Mutating a nanobody against an XRE family transcriptional regulator

The target was an XRE family transcriptional regulator, with this sequence: MDKDLAHRNILSRFYQALDDLIAKKIIRGVNTYCRLYGIDRRNLTKQREDLSRSIFDVSWLVPLVSVYNISATWLLTGTGEMYT

The starting nanobody, numbered sequentially rather than by an antibody scheme, was: EVQLVESGGGLVQPGGSLRLSCAASGFTFSTYGMSWVRQAPGKGLEWVSYIYAFGGNANYADSVKGRFTISRDNSKNTLYLQMNSLRAEDTASYYCARLDYWDDDIRVWGQGTLVTVSS

A model of the two together, with the target as the first chain:
């Protein structure tokens, strides 16, 4: 498996899930997610601007799964549905 | 500097078509979801459509479903809205926005392009 491609694909799905939560008005915006879950908003933005960067913290994924019913399988592998 | 510039608006008869474009710069367009919103004269903002960055389905307000098609070309940093079977109630200023436009720190909106549907 190409580790760089797997890294970028997981991040792509992370940001897609964030955008979906905002589009559905489940969260107000990226700043809200960062404030609620202790994420440095600037780092989240920098990682989005270049998915190949290694600023990402795996803990950023946890609230999507534990709070917002995003599928861990979909986040990690892209298979199945985005929501459980 | 983040910039979104809408174009393609104009005067069109009911039943006609228009294609709006939104040129993006100053950010990595390919990693952001994008949307179109509109504001009719004297009204509030109405969400029209959104499209995900990474190949998800496009979504439409019920009022435009079947008539409008959102699309994007990441190689040109451009978002599109194809509007068919236009009606008088589609008259509005149309704005291109990133899906994260509700972010407290940054609101990313274009200047808008006016669409007038009138016989």
């Amino acid at each position: 498996m190409d580790k760089d491609l797997a890294h970028r694909n997981i991040l792509s799905r992370f940001y897609q899930a964030l955008d979906d939560l905002i589009a559905k008005k489940i969260i107000r915006g990226v700043n809200t997610y960062c404030r609620l879950y202790g994420i440095d908003r600037r780092n989240l933005t920098k990682q989005r601007e270049d998915l190949s960067r290694s600023i990402f913290d795996v803990s950023w994924l946890v609230p999507l799964v534990s709070v917002y019913n995003i599928s861990a399988t979909w986040l990690l592998t892209g298979t199945g549905e985005m929501y459980t | 500097e983040v910039q979104l510039v809408e174009s393609g608006g104009g005067l069109v008869q009911p039943g006609g078509s228009l294609r709006l474009s939104c040129a993006a710069s100053g950010f990595t367009f390919s990693t952001y979801g994008m949307s179109w919103v509109r504001q009719a004269p004297g009204k509030g903002l109405e969400w029209v459509s959104y499209i995900y960055a990474f190949g998800g389905n496009a979504n439409y307000a019920d009022s435009v479903k079947g008539r409008f098609t959102i699309s994007r070309d990441n190689s040109k940093n451009t978002l599109y809205l194809q509007m068919n079977s236009l009606r008088a109630e589609d008259t509005a200023s149309y704005y291109c926005a990133r899906l994260d436009y509700w972010d407290d720190d940054i609101r990313v909106w274009g200047q808008g392009t006016l669409v007038t549907v009138s016989s």

All structures and binding outcomes described here were predicted by computer, not measured.

Round 1 tried Phe54Asn/Leu99Tyr. The nanobody's Phe54, in CDR2, had rested against target Ser12, Gln16 and Leu51, and its Leu99, in CDR3, against target Asp19. Predicted affinity fell sharply from that of the starting design, and no reliable binding arrangement emerged. Lost aromatic packing at 54 or crowding at 99 could each have been responsible.

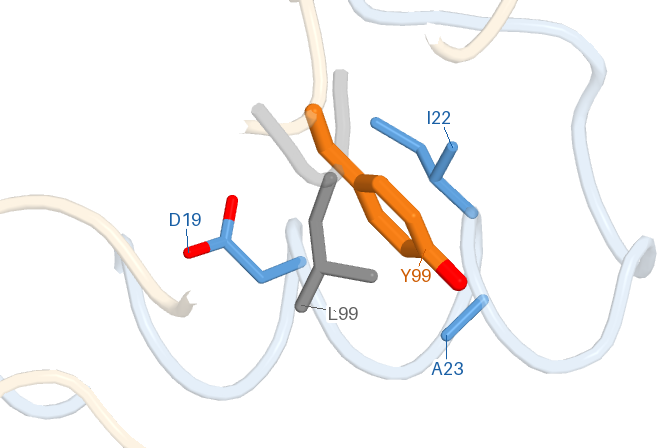
Leu99Tyr is shown with the old side chain in gray, the new one in orange, and target Asp19, Ile22 and Ala23 in blue. These views use one predicted model apiece and draw its polar contacts as dashes; only those that persist from model to model count as bonds in the text.

Round 2 made Gly55Asp in CDR2, where the glycine had no lasting contact with the target. Predicted affinity rose, and this variant became the running best. Asp55 formed a hydrogen bond with target Gln16. A carboxylate is a good acceptor for a glutamine amide, so the new side chain probably gave the loop an extra anchor on the target helix.

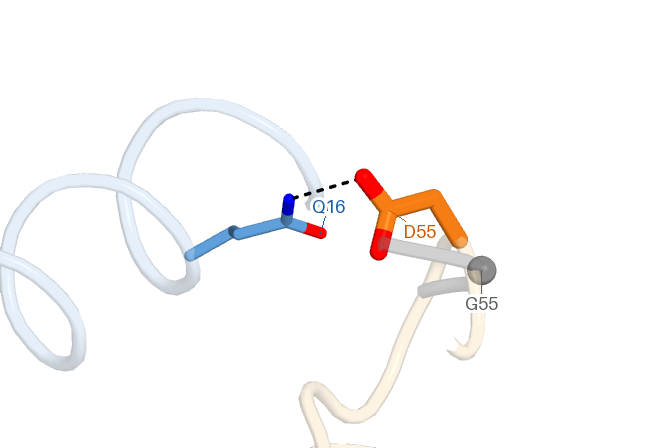
Gly55Asp is shown beside target Gln16.

Round 3 tested Gly33Lys/Asp103Trp. The backbone of Gly33, in CDR1, had hydrogen-bonded to target Asp19. Asp103, in CDR3, had formed a salt bridge with target Arg41 at the start but had no stable partner in the running best. The calculation strongly disfavored the pair and could not place the nanobody with confidence. Both mutations added bulk, and either may have obstructed a close fit.

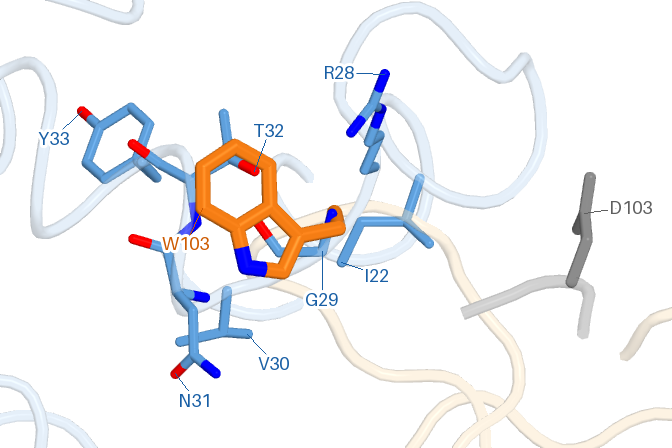
Asp103Trp is laid onto the earlier design's pose, near target Ile22 and the stretch from Arg28 to Tyr33.

Round 4 changed the same unpartnered aspartate alone, with Asp103Glu. Predicted affinity stayed about level, and the running best was kept. The longer side chain lay against target Gly29 and Val30 and hydrogen-bonded to the Val30 backbone, while the nanobody's Tyr52 lost its packing against target Asp19. The gain and the loss may have offset each other.

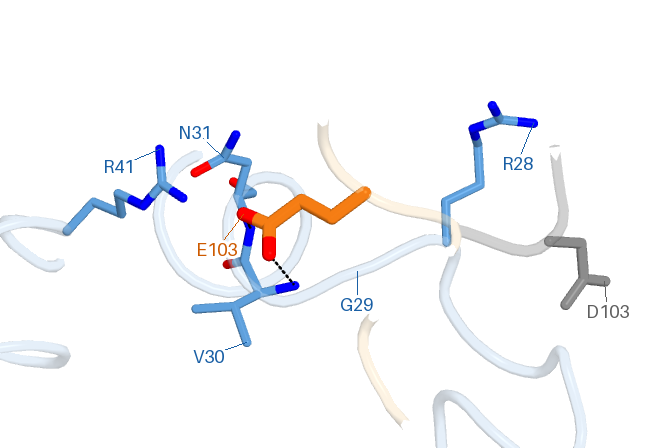
Asp103Glu is shown near target Gly29, Val30 and Arg41, with the old binder laid onto the new pose.

Round 5 introduced Tyr52Lys in CDR2. The tyrosine had covered target Gln16, Asp19 and Asp20 and hydrogen-bonded to Asp20. A large decrease in predicted affinity followed, with no dependable model of the complex. Although lysine might seem a natural partner for two aspartates, its flexible, charged chain probably could not replace the packing surface of the ring.

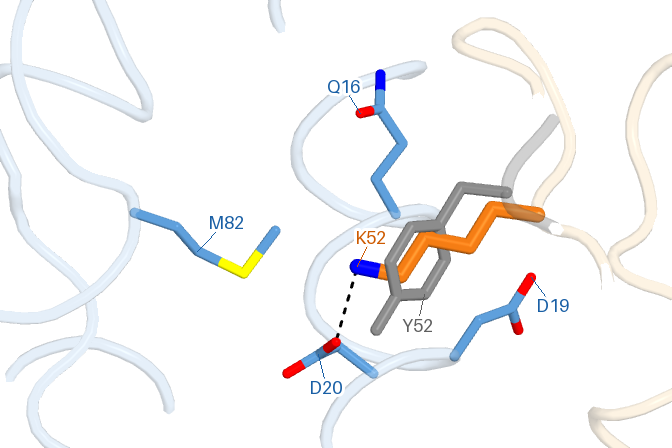
Tyr52Lys is shown with target Gln16, Asp19, Asp20 and Met82.

Round 6 made Trp102Phe in CDR3, where the tryptophan had only grazed target Arg28. The calculation showed no real preference, so the tryptophan stayed. Phenylalanine brushed the same arginine just as lightly, which suggested that neither ring contributed much.

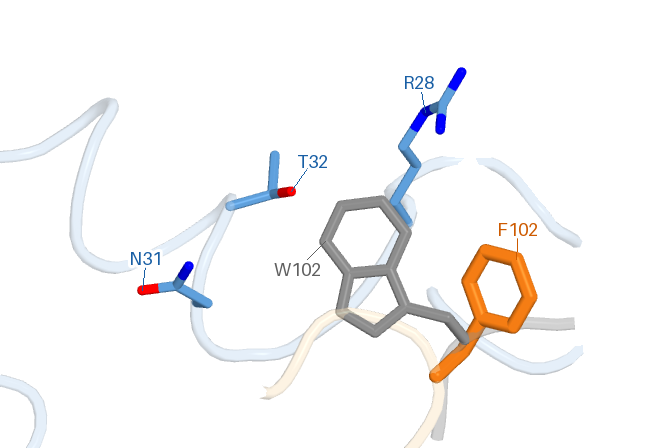
Trp102Phe is shown with target Arg28, Asn31 and Thr32.

Round 7 tried Phe54Ile/Asp100Arg. Phe54 had leaned on target Ser12 and Leu51, while Asp100, in CDR3, had made glancing contact with target Asp19, Ile22, Val30 and Arg48. Predicted affinity fell steeply, and the nanobody's placement became uncertain. The new arginine may have been repelled by target Arg48, or the branched isoleucine may have been a poor substitute for a flat ring.

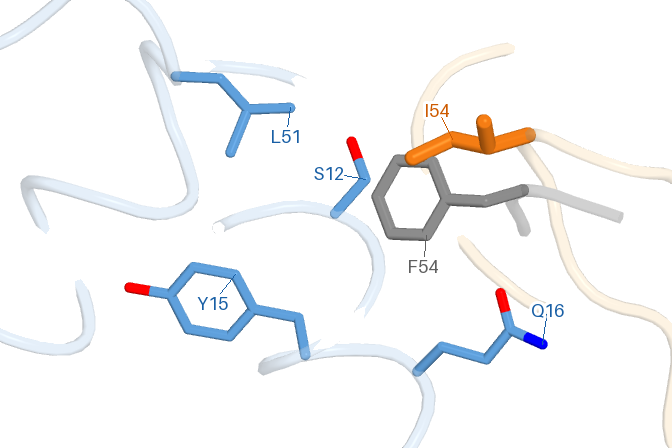
Phe54Ile is shown with target Ser12, Tyr15, Gln16 and Leu51.

Round 8 tested Ile106Asp, at a CDR3 position with no persistent target contact. Predicted affinity increased, and the mutation joined Gly55Asp in the running best. Asp106 did not engage the target either, but the nanobody's Asp103 gained a salt bridge with target Arg28. The effect was presumably indirect, perhaps through loop shape or added negative charge facing the target's arginines.

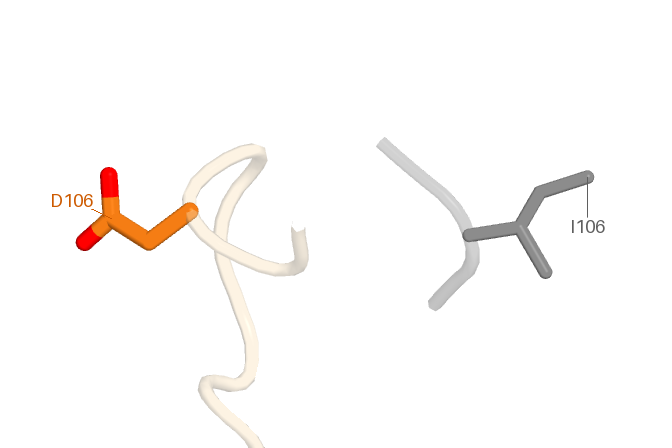
Ile106Asp is shown with the old binder laid onto the new pose and no target residue near enough to draw.

Round 9 introduced Tyr52Leu/Trp102Leu. Tyr52 had been lying against target Gln16 and Asp20, with a hydrogen bond to the latter, and Trp102 had no consistent contact. The calculation favored the pair, and both mutations entered the running best. Leu52 fitted against target Gln16, Asp19 and Asp20, and Leu102 found a hydrophobic partner in target Ile22. The nanobody's Asp103 exchanged its salt bridge for hydrogen bonds to the backbone of target Gly29 and to both the backbone and side chain of target Thr32. The smaller leucines may have let the loops settle more snugly, though neither could be credited alone.

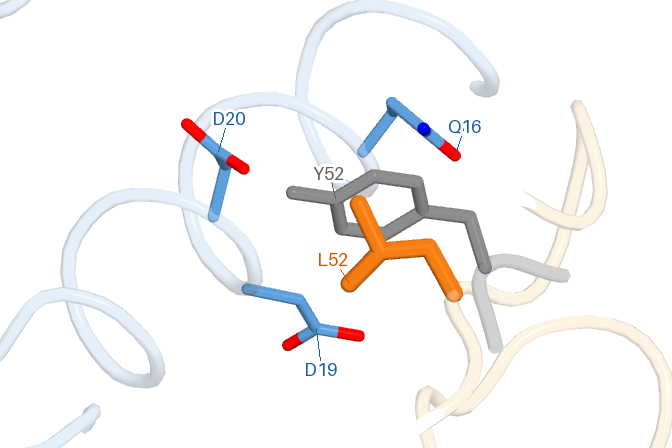
Tyr52Leu is shown against target Gln16, Asp19 and Asp20.

Round 10 restored two starting residues with Leu52Tyr/Asp55Gly. Leu52 had contacted target Gln16, Asp19 and Asp20, and Asp55 had both touched and hydrogen-bonded to that glutamine. Predicted affinity fell far below that of the running best. Tyr52 recovered its bond to target Asp20 but did not pack against Asp19, Gly55 made no lasting contact, and Asp103 lost its bonds to target Thr32. Removing the aspartate probably explained part of the fall, given round 2, but the tyrosine's share could not be separated.

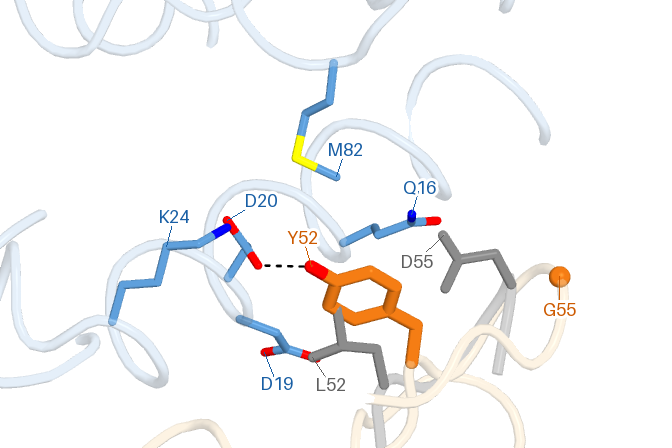
Leu52Tyr/Asp55Gly is shown with target Gln16, Asp19, Asp20 and Lys24.

Round 11 tried Thr31Asp/Leu102His. Thr31, in CDR1, had hydrogen-bonded with target Arg48 and rested on target Leu51, while Leu102 had touched target Ile22. This variant was heavily disfavored by the calculation and yielded no trustworthy pose. Each mutation put a more polar group beside a hydrophobic target residue, which may have cost more than any attraction between the new aspartate and Arg48 could repay.

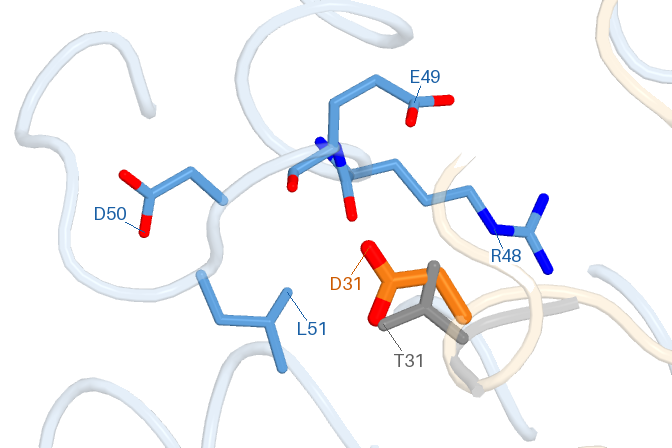
Thr31Asp is laid onto the earlier design's pose beside target Arg48, Glu49, Asp50 and Leu51.

Round 12 reversed a charge with Asp100Lys, where the aspartate had sat against target Val30. Predicted affinity decreased. The lysine only skimmed Val30, and the nanobody's Asp55 lost its hydrogen bond to target Gln16. New contacts appeared, from the nanobody's Thr31 to target Arg48 and from its Ala53 backbone to Gln16, but evidently did not compensate. A positive charge near Arg48 was a likely liability, consistent with round 7.

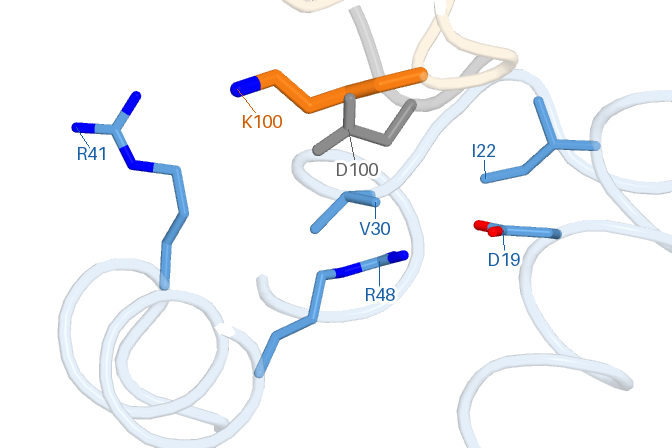
Asp100Lys is shown among target Asp19, Ile22, Val30, Arg41 and Arg48.

Round 13 tested Leu52Ile/Leu99Thr. Leu52 had spanned target Gln16, Asp19 and Asp20, and Leu99 had met target Ala23. The result was a large fall in predicted affinity. Thr99 still reached Ala23, but Ile52 kept only Gln16. The nanobody's Ala53 gained a backbone bond to that glutamine as Asp55 lost its own bond to it, and Asp103 let go of the target Gly29 backbone. Both new side chains branch close to the backbone and may have fitted the helix less well than leucine.

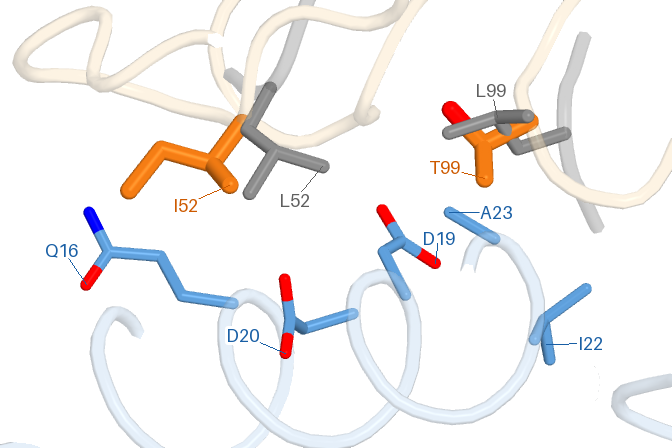
Leu52Ile/Leu99Thr is shown with target Gln16, Asp19, Asp20, Ile22 and Ala23.

Round 14 made Tyr50Ser/Asp103Met. Tyr50, in CDR2, had pressed against target Ala23. Asp103 had nestled against target Arg28, Gly29 and Asn31, hydrogen-bonding to the target backbone at Gly29, Asn31 and Thr32 and to the Thr32 side chain. The pair was disfavored by the calculation. Ser50 had no stable contact, and Met103 held only Arg28, through packing and a backbone bond. Elsewhere, the nanobody's Leu99, Asp100 and Asp104 gained contacts with target Ile22, Val30 and Asn31, respectively. These apparently did not make up for losing both the ring and the carboxylate, whose hydrogen bonds methionine cannot reproduce.

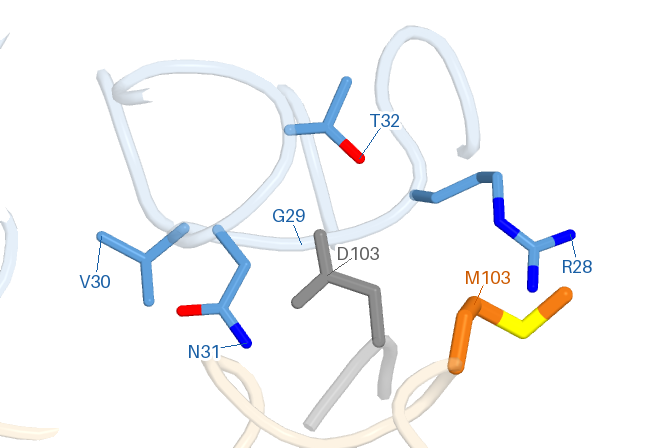
Asp103Met is shown beside the target stretch from Arg28 to Thr32.

Round 15 tried Leu99Gly/Leu102Pro, replacing the CDR3 leucines that had touched target Ala23 and Ile22, respectively. Predicted affinity decreased greatly, and no convincing complex was modelled. Beyond removing hydrophobic surface, glycine loosens a backbone and proline constrains it, so the loop may also have changed shape.

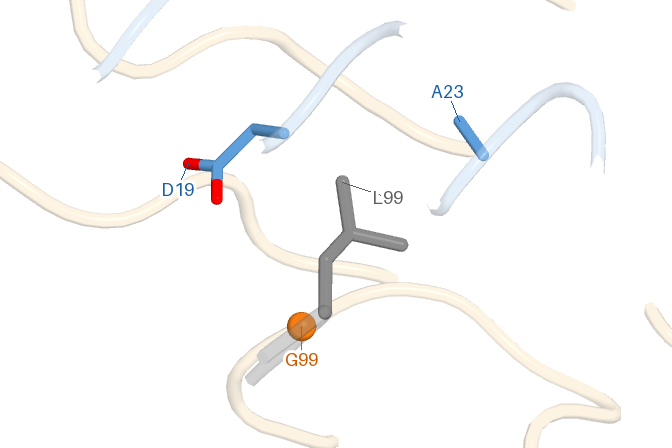
Leu99Gly is laid onto the earlier design's pose near target Asp19 and Ala23.

Round 16 introduced Asn57Ser in CDR2, where the asparagine had no regular contact with the target. Predicted affinity rose sharply, making this the running best. Ser57 also lacked a target partner, but the nanobody's Phe54 left target Leu51 and gained packing against target Asn9 and Arg13. Its Asp100 traded contact with target Val30 for a salt bridge to target Arg48. The smaller residue may have let the nanobody reseat itself, although contacts at position 57 did not explain the gain.

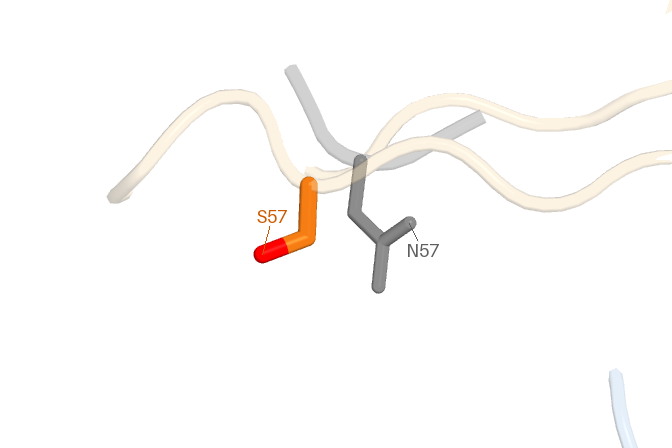
Asn57Ser is shown with no target residue close enough to draw.

Round 17 tested Gly33His, at the CDR1 glycine whose backbone had bonded to target Asp19. The calculation strongly disfavored it and gave no reliable placement. Here the position was changed alone, and the result agreed with round 3: this close backbone approach probably left no room for a large side chain.

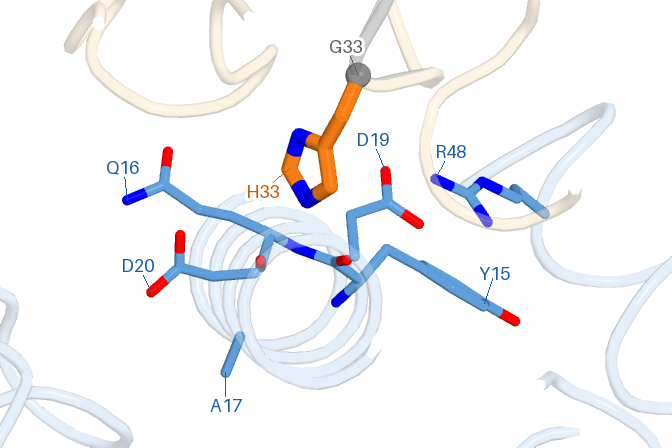
Gly33His is laid onto the earlier design's pose near target Tyr15, Gln16, Asp19 and Arg48.

The best design overall came from round 16 and carried Tyr52Leu/Gly55Asp/Asn57Ser/Trp102Leu/Ile106Asp. Its predicted affinity was far above that of the starting nanobody, and its interface was modelled with confidence.

Its sequence was: EVQLVESGGGLVQPGGSLRLSCAASGFTFSTYGMSWVRQAPGKGLEWVSYILAFDGSANYADSVKGRFTISRDNSKNTLYLQMNSLRAEDTASYYCARLDYLDDDDRVWGQGTLVTVSS

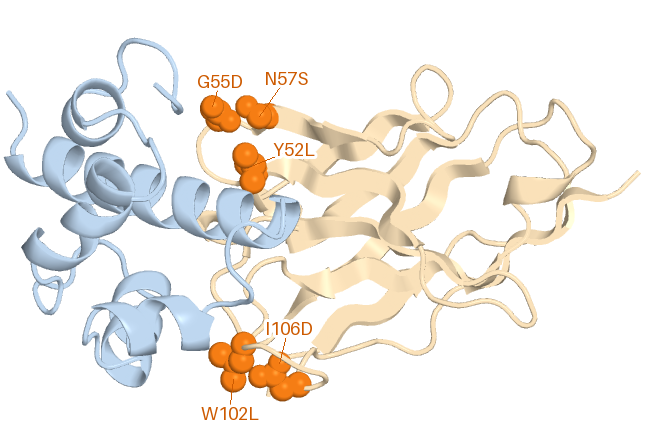
The final complex is shown with the target in pale blue, the nanobody in pale orange, and side chains that differ from the start as orange spheres.

Taken together, the predictions favored a binder that held this target with all three loops. In CDR1, Thr28, Thr31 and Tyr32 supplied hydrogen bonds and packing around target Arg48, Glu49 and Leu51, although none was tested alone, and Gly33 brought its backbone up to target Asp19. In CDR2, the favored design laid Tyr50, Leu52 and the aromatic Phe54 along the target helix from Asn9 to Ala23, with Asp55 as a hydrogen-bond acceptor for target Gln16.

In CDR3, it had Leu99 against target Asp19 and Ala23, an acidic Asp100 paired with target Arg48, and Tyr101 against target Ile22. The backbones of Tyr101 and Leu102 bonded to the target backbone around Val30 and Asn31, while Asp103 engaged target Gly29 and Thr32. Glutamate had been tolerated at 103 in an earlier design. Outside the direct contacts, the nanobody was predicted to benefit from a small serine at 57 and an aspartate at 106.

The predictions argued against bulk at nanobody position 33 and lysine at 52 or 100, even with target aspartates nearby. They also disfavored every variant that replaced Phe54 or Leu99, or put a nonpolar residue at 103, though those changes were only tried alongside another. Overall, they favored leucine and aromatic packing on the target helix, supported by acidic side chains facing its arginines and hydrogen-bond donors.